# Substitutions in a minibinder against a SnoaL-like domain-containing protein

The surface this 91-residue helical binder covered on its target, a SnoaL-like domain-containing protein, comprised a proline-rich loop, the end of a helix, a glycine-rich loop and the C-terminal tail. All structures and effects here were predicted, and none was measured.

Target sequence: MTDREKATRPEDLTRLFVERANAKDAEGLALLYEEDAVMAYPPGSRTVGRDAIRKLWEEALPHLPAFEPEEPLPTLISGDLALTSTPPKGGSGARAQVVRRQSDGTWLRVLDQPEFTGR

Starting binder: SEFERIADEFEGIAKEYFAELAEAETREEMMAVYEELEEAIDDANEEGREIEEANRDVTGKEGGKMIAAYIIMRQRIQKLLMELLEEIRRR

Predicted structure:
Amino acid sequence: MTDREKATRPEDLTRLFVERANAKDAEGLALLYEEDAVMAYPPGSRTVGRDAIRKLWEEALPHLPAFEPEEPLPTLISGDLALTSTPPKGGSGARAQVVRRQSDGTWLRVLDQPEFTGR
Amino acid sequence: SEFERIADEFEGIAKEYFAELAEAETREEMMAVYEELEEAIDDANEEGREIEEANRDVTGKEGGKMIAAYIIMRQRIQKLLMELLEEIRRR
């Protein structure tokens, strides 16, 4: 088993998501999330837990166009929590995530709102 | 797919709203166009959500295609809203 890069900064999660999505690596995508993380996706729904997140991306990624690199806004950090976000771009709404520092100093997503449109 | 149909129909409606925006002379008229588009977006998204929910038990390759098509529909609709809002901001 090959070790995957871990996020040493909150914003690494944004880059790693795009890289792993484009590699069709659903297992690697799910490893960016805590075991009990909640993702508000697909739009209008929730996907709860790392395994459910893995299954969603495993099934959907082969049918989606390539993800473009993102330019996140400056990360807000308070203690072991951070807010990462990406402004709206093209057809996508804004993205925001609450991320948490793990005991080994790396970061994982806890809450993920990948298409924040207000609708 | 049903999601492609919804997005195609919405794009047709959006063209009418962009034409109406081009004729608007006041801020109030422009905001009225926005409010009409907002309602049309709500209708399209609700139809798509109902279809996705009704087909949530479909899994595997077909389920993945359905989820992806739904995501793409939402993105197409959102893009048109952003374009109209940008046009209003420019005016």

Each design was built on and compared with the best so far, called the template.

## 1. L81V

Binder L81, in helix 3, had no consistent target contact. The L81V variant was predicted to bind less tightly than the template. It could not be placed reliably on the target, and the contacts offered no explanation.

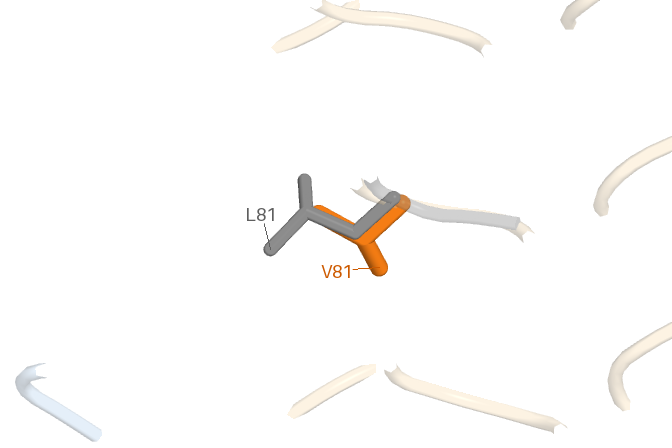
L81V overlaid on the template's pose, old side chain gray and new orange, with no target residue (blue elsewhere) near enough to draw. Dashes in these pictures mark polar contacts in a single prediction; some don't hold up in repeat predictions, and the text doesn't count them.

## 2. A68F

Binder A68, in helix 3, rested against target H63 and L64. A68F made for a worse predicted binder. No dependable binding mode emerged, perhaps because the ring needed more room than this spot offered.

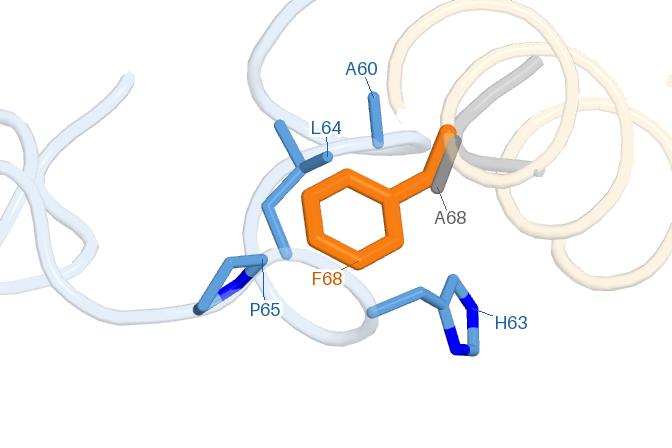
A68F overlaid on the template's pose, with target A60, H63, L64 and P65.

## 3. A68G

This substitution removed the binder methyl group facing target H63 and L64. With A68G in place, the binder was predicted to underperform the template. Its placement was again uncertain. Alanine probably suited this position by being small while still supplying packing and helix stability.

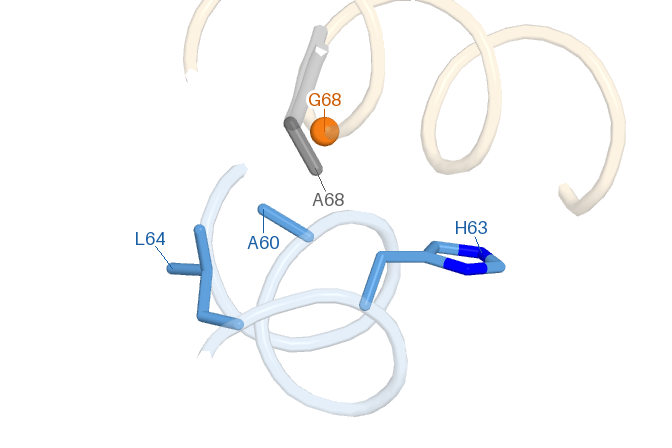
A68G beside target A60, H63 and L64.

## 4. Q78R

Binder Q78, in helix 3, lay against target G91 and T117. The computed effect on affinity was beneficial, and Q78R entered the template. Arginine ran along target G91, S92 and G93, while binder R74 gained a salt bridge to target E115. A long side chain with a polar tip plausibly suited the loop's exposed backbone.

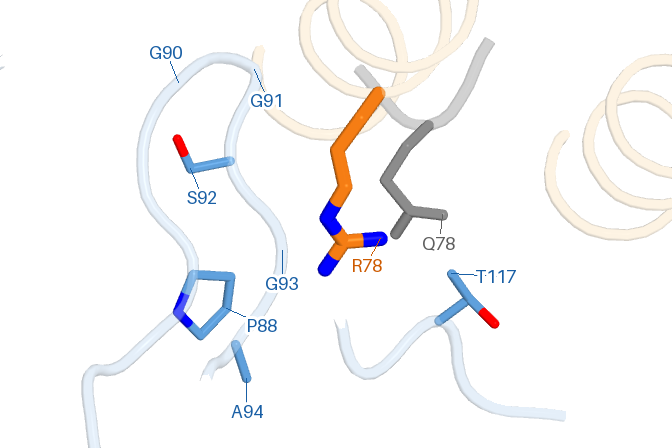
Q78R with target P88, G90 to A94, and T117.

## 5. R74L+R78L

In helix 3, binder R74 touched target P43 and paired with E115, while binder R78 lined target G91 to G93. Predicted affinity with both leucines was severely compromised, and no reliable complex emerged. Leucine cannot form a salt bridge, but neither substitution could be blamed individually.

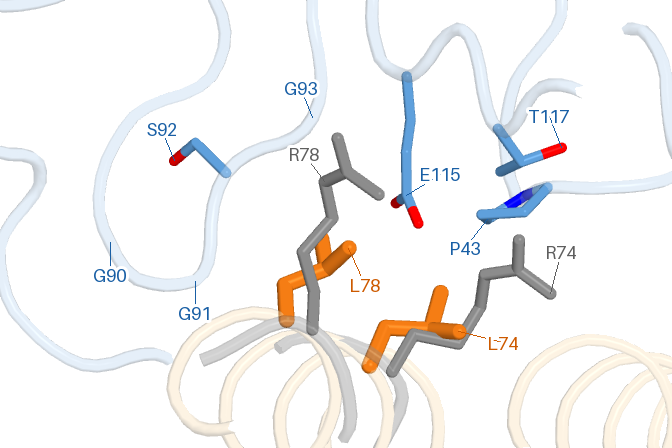
R74L+R78L overlaid on the template's pose, with target P43, G90 to G93, E115 and T117.

## 6. R74I+M82N

Binder R74 contacted target P43 and E115, and binder M82, further along helix 3, met target P88. Upon R74I+M82N, the complex was predicted to form far less readily. Its geometry was uncertain, and losing the charge, the methionine packing or both may have been responsible.

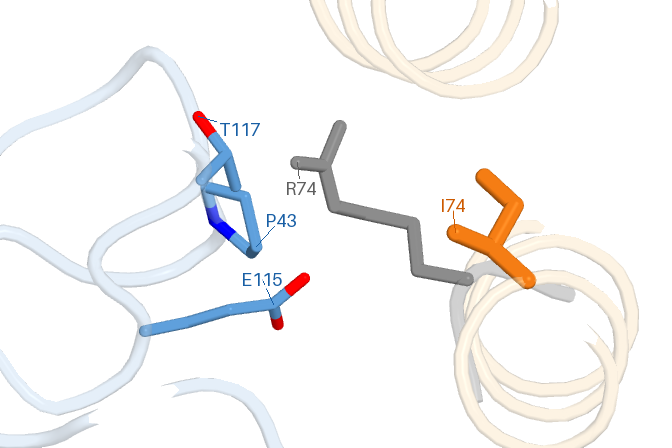
R74I overlaid on the template's pose, with target P43, E115 and T117.

## 7. I41G

Binder I41, in helix 2, made no lasting target contact. The I41G variant was expected to bind less tightly than the template. Glycine made none either, and a hydrogen bond from the binder's G60 backbone to target E59 disappeared, suggesting an indirect effect.

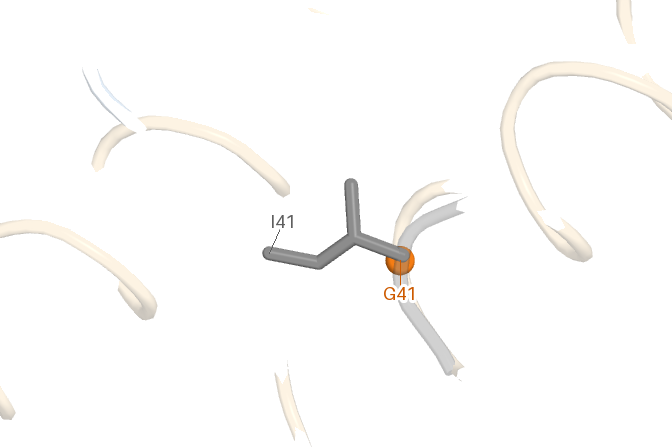
I41G, with the template overlaid on the new pose and no target residue near enough to draw.

## 8. E52G

Binder E52, in helix 2, only grazed target P42. E52G made for a worse binder in the prediction. The binder shifted, leaving glycine brushing target P43. Binder R49 reached target T117 and binder I67 met target Y41 and L56, but binder Y70 lost its packing against target P42 and its hydrogen bond to the P43 backbone. Glycine presumably offered the prolines too little surface.

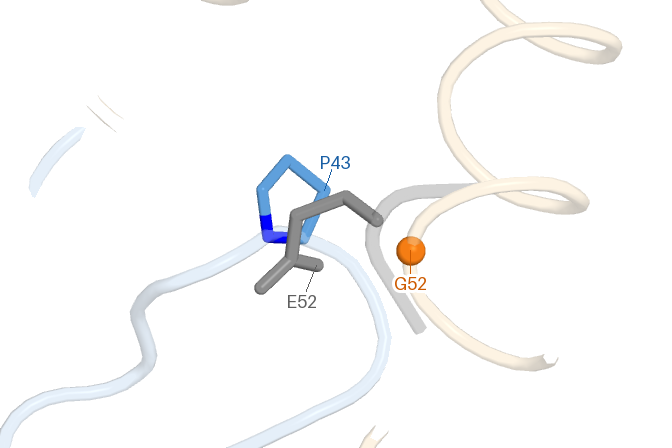
E52G near target P43, with the template overlaid on the new pose.

## 9. E39L+R74M

Binder E39, in helix 2, had no regular target partner, whereas binder R74 engaged target P43 and E115. With both substitutions, the modelled binder fell far short of the template and had no trustworthy placement. Removing R74 was common to designs 5, 6 and 9, implicating it without isolating it.

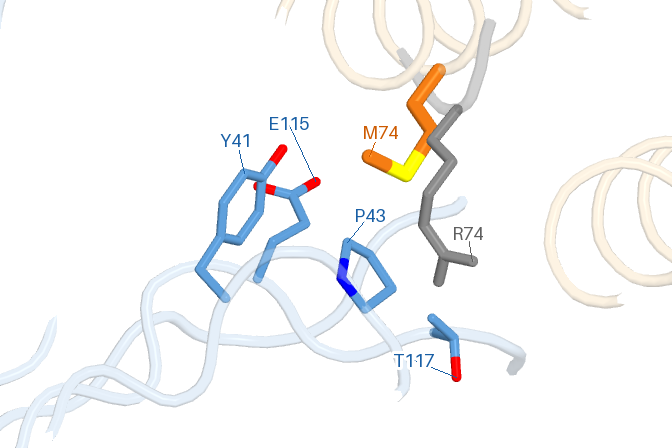
R74M with target Y41, P43, E115 and T117.

## 10. E52M

Binder E52 again started at the fringe of target P42. The predicted effect on affinity was strongly beneficial, and E52M was carried forward. Methionine covered target P42 and P43, probably giving their rings a nonpolar partner that neither glutamate nor glycine supplied. The binder also shifted: its E38, E46 and R49 gained contacts with target G91, R119 and P43, respectively, while losses included binder Y70's contact with target P42.

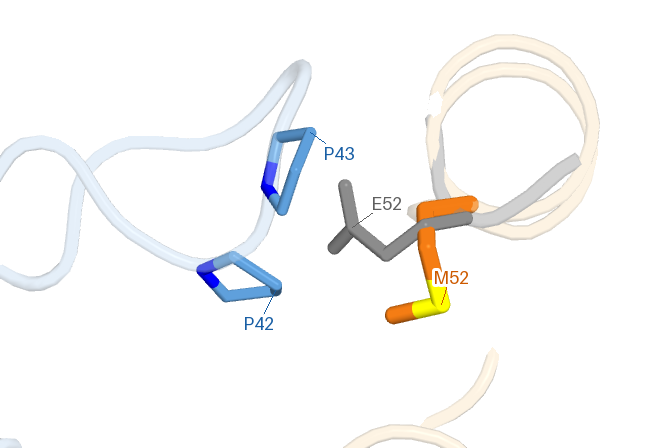
E52M at target P42 and P43, with the template overlaid on the new pose.

## 11. L81V

In this template, binder L81 sat against target G90. Predicted affinity improved, and L81V was kept. Valine retained that contact, although binder E38 and E46 lost their packing against target G91 and R119. The contacts did not explain the gain, but the binder's changed seating may account for the contrast with design 1.

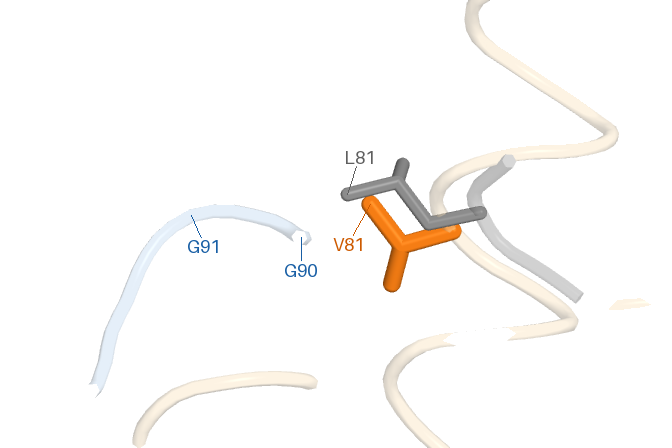
L81V beside target G90 and G91.

## 12. D42I

Binder D42, in helix 2, lay against target R119 and formed a salt bridge with it. Upon D42I, the complex was predicted to form about as readily, so the template stayed. Isoleucine still touched target R119, suggesting that packing could stand in for this charge pair.

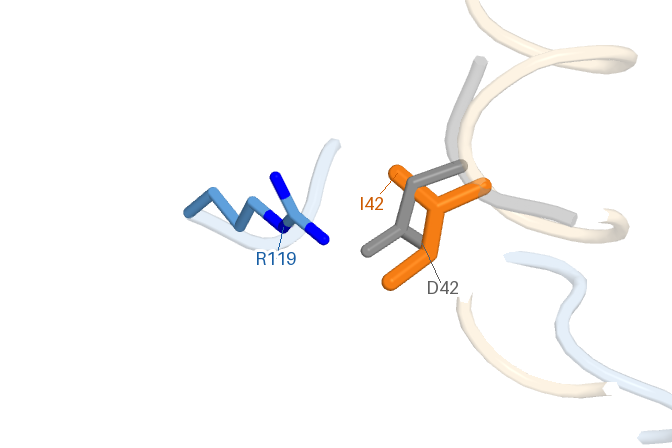
D42I beside target R119.

## 13. R78L

Binder R78 now touched target K89 and hydrogen-bonded to its backbone. The R78L variant was computed to bind less tightly than the template. Leucine contacted target K89 and G90, and binder I41 reached target G91, but binder M82 left target G90. The missing hydrogen bond likely mattered, consistent with a preference for both reach and polarity.

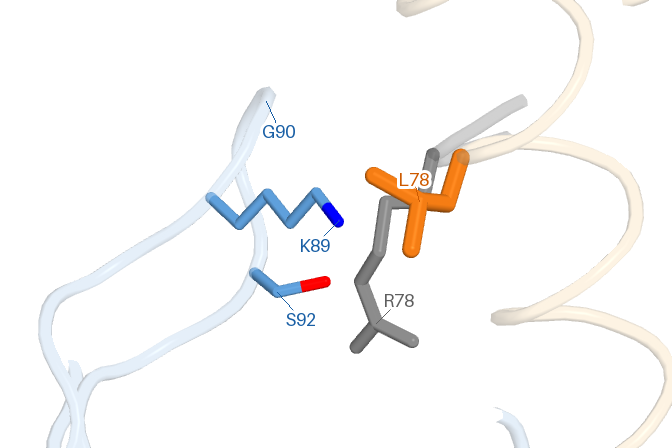
R78L with target K89, G90 and S92.

## 14. I41G+D42I

Binder I41 skimmed target G90, and binder D42 paired with target R119. Together, the substitutions made for a better predicted binder, which became the template.

Binder G41 lightly touched target G91, and binder I42 lay against target G91 and R119. Binder N45 hydrogen-bonded to the target's G91 backbone, and binder D43 and R49 gained salt bridges to target R119 and E115, respectively, though binder I71 left target Y41. Since D42I alone was neutral, removing bulk at binder position 41 may have let helix 2 settle closer. Design 7 suggested that this depended on the surrounding substitutions.

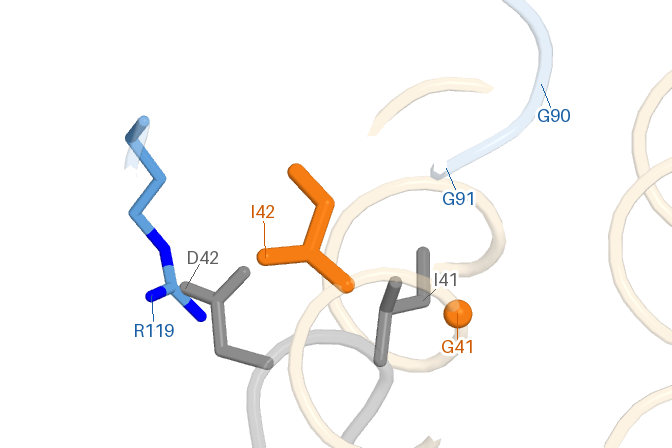
I41G+D42I with target G90, G91 and R119.

## 15. Y70M+V81T

In helix 3, binder Y70 touched target Y41, P43 and E115, hydrogen-bonding to the last, while binder V81 met target G90. With both substitutions, the binder was expected to underperform the template.

Methionine kept target Y41 and P43 but lost E115, and threonine kept target G90. Binder R49's salt bridge to target E115 and binder R78's contact with target G90 also went. Weaker engagement of target E115 was a plausible cause, though threonine's polarity could have contributed.

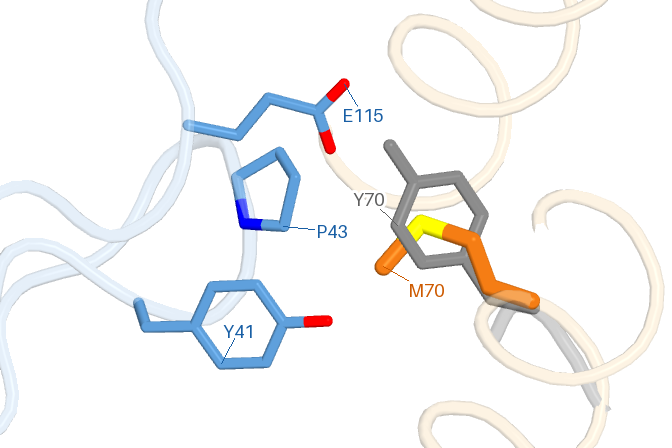
Y70M with target Y41, P43 and E115.

## 16. G64D

Binder G64, in helix 3, made glancing contact with target E59, A60 and H63. The modelled effect on affinity was strongly detrimental. Aspartate pressed against target E59, suggesting charge repulsion and crowding. Binder K65 lost target H63 and binder I67 lost target L56 and A60, although binder I71 and Q75 picked up target Y41 and P65.

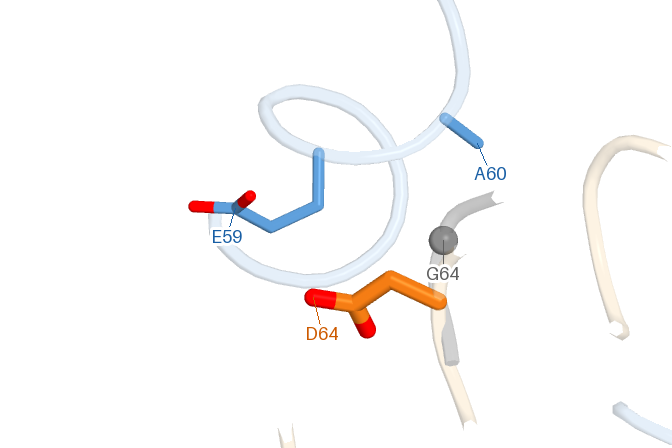
G64D beside target E59 and A60.

## 17. Y70H+R74H

Binder Y70 contacted target Y41, P43 and E115, and binder R74 formed a salt bridge with that glutamate. Predicted affinity was essentially unaltered, and the template stayed. Binder H70 touched target Y41 and P43, hydrogen-bonding to Y41, binder H74 hydrogen-bonded to target S92, and binder I67 gained target Y41. These interactions may have offset those lost at target E115.

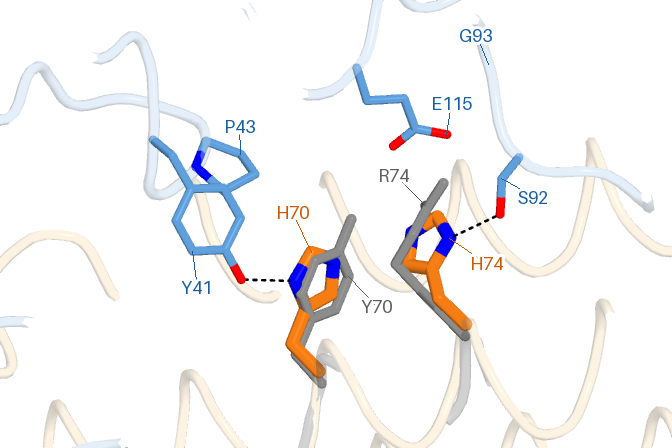
Y70H+R74H with target Y41, P43, S92, G93 and E115.

## What the predictions favored

The best design was design 14, carrying I41G+D42I+E52M+Q78R+L81V. It was predicted to bind far better than the start, with a confidently modelled interface.

Final sequence: SEFERIADEFEGIAKEYFAELAEAETREEMMAVYEELEEAGIDANEEGREIMEANRDVTGKEGGKMIAAYIIMRQRIRKLVMELLEEIRRR

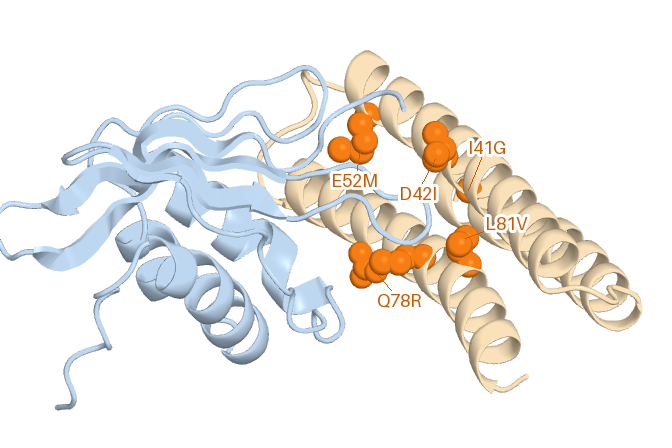
The final complex, with the target pale blue, the binder pale orange and side chains differing from the start as orange spheres.

On binder helix 2, the predictions favored nonpolar methionine at 52 against the target's proline-rich loop. Binder E39 and D43 supplied acids for target R119, and binder R49 a base for target E115. Binder G41 with I42, like V81 on helix 3, suited the glycine-rich loop, but these were favored only in templates already carrying M52.

On helix 3, they favored alanine at 68 amid the hydrophobic contacts of binder I67, I71 and I72, and arginine at 78 along the glycine-rich loop. Positions 70 and 74 did best with hydrogen-bonding side chains, either tyrosine and arginine or a pair of histidines.

They disfavored an acid at binder position 64 opposite target E59, phenylalanine or glycine at 68, glycine at 52, leucine at 78, and every combination tried that made 74 nonpolar.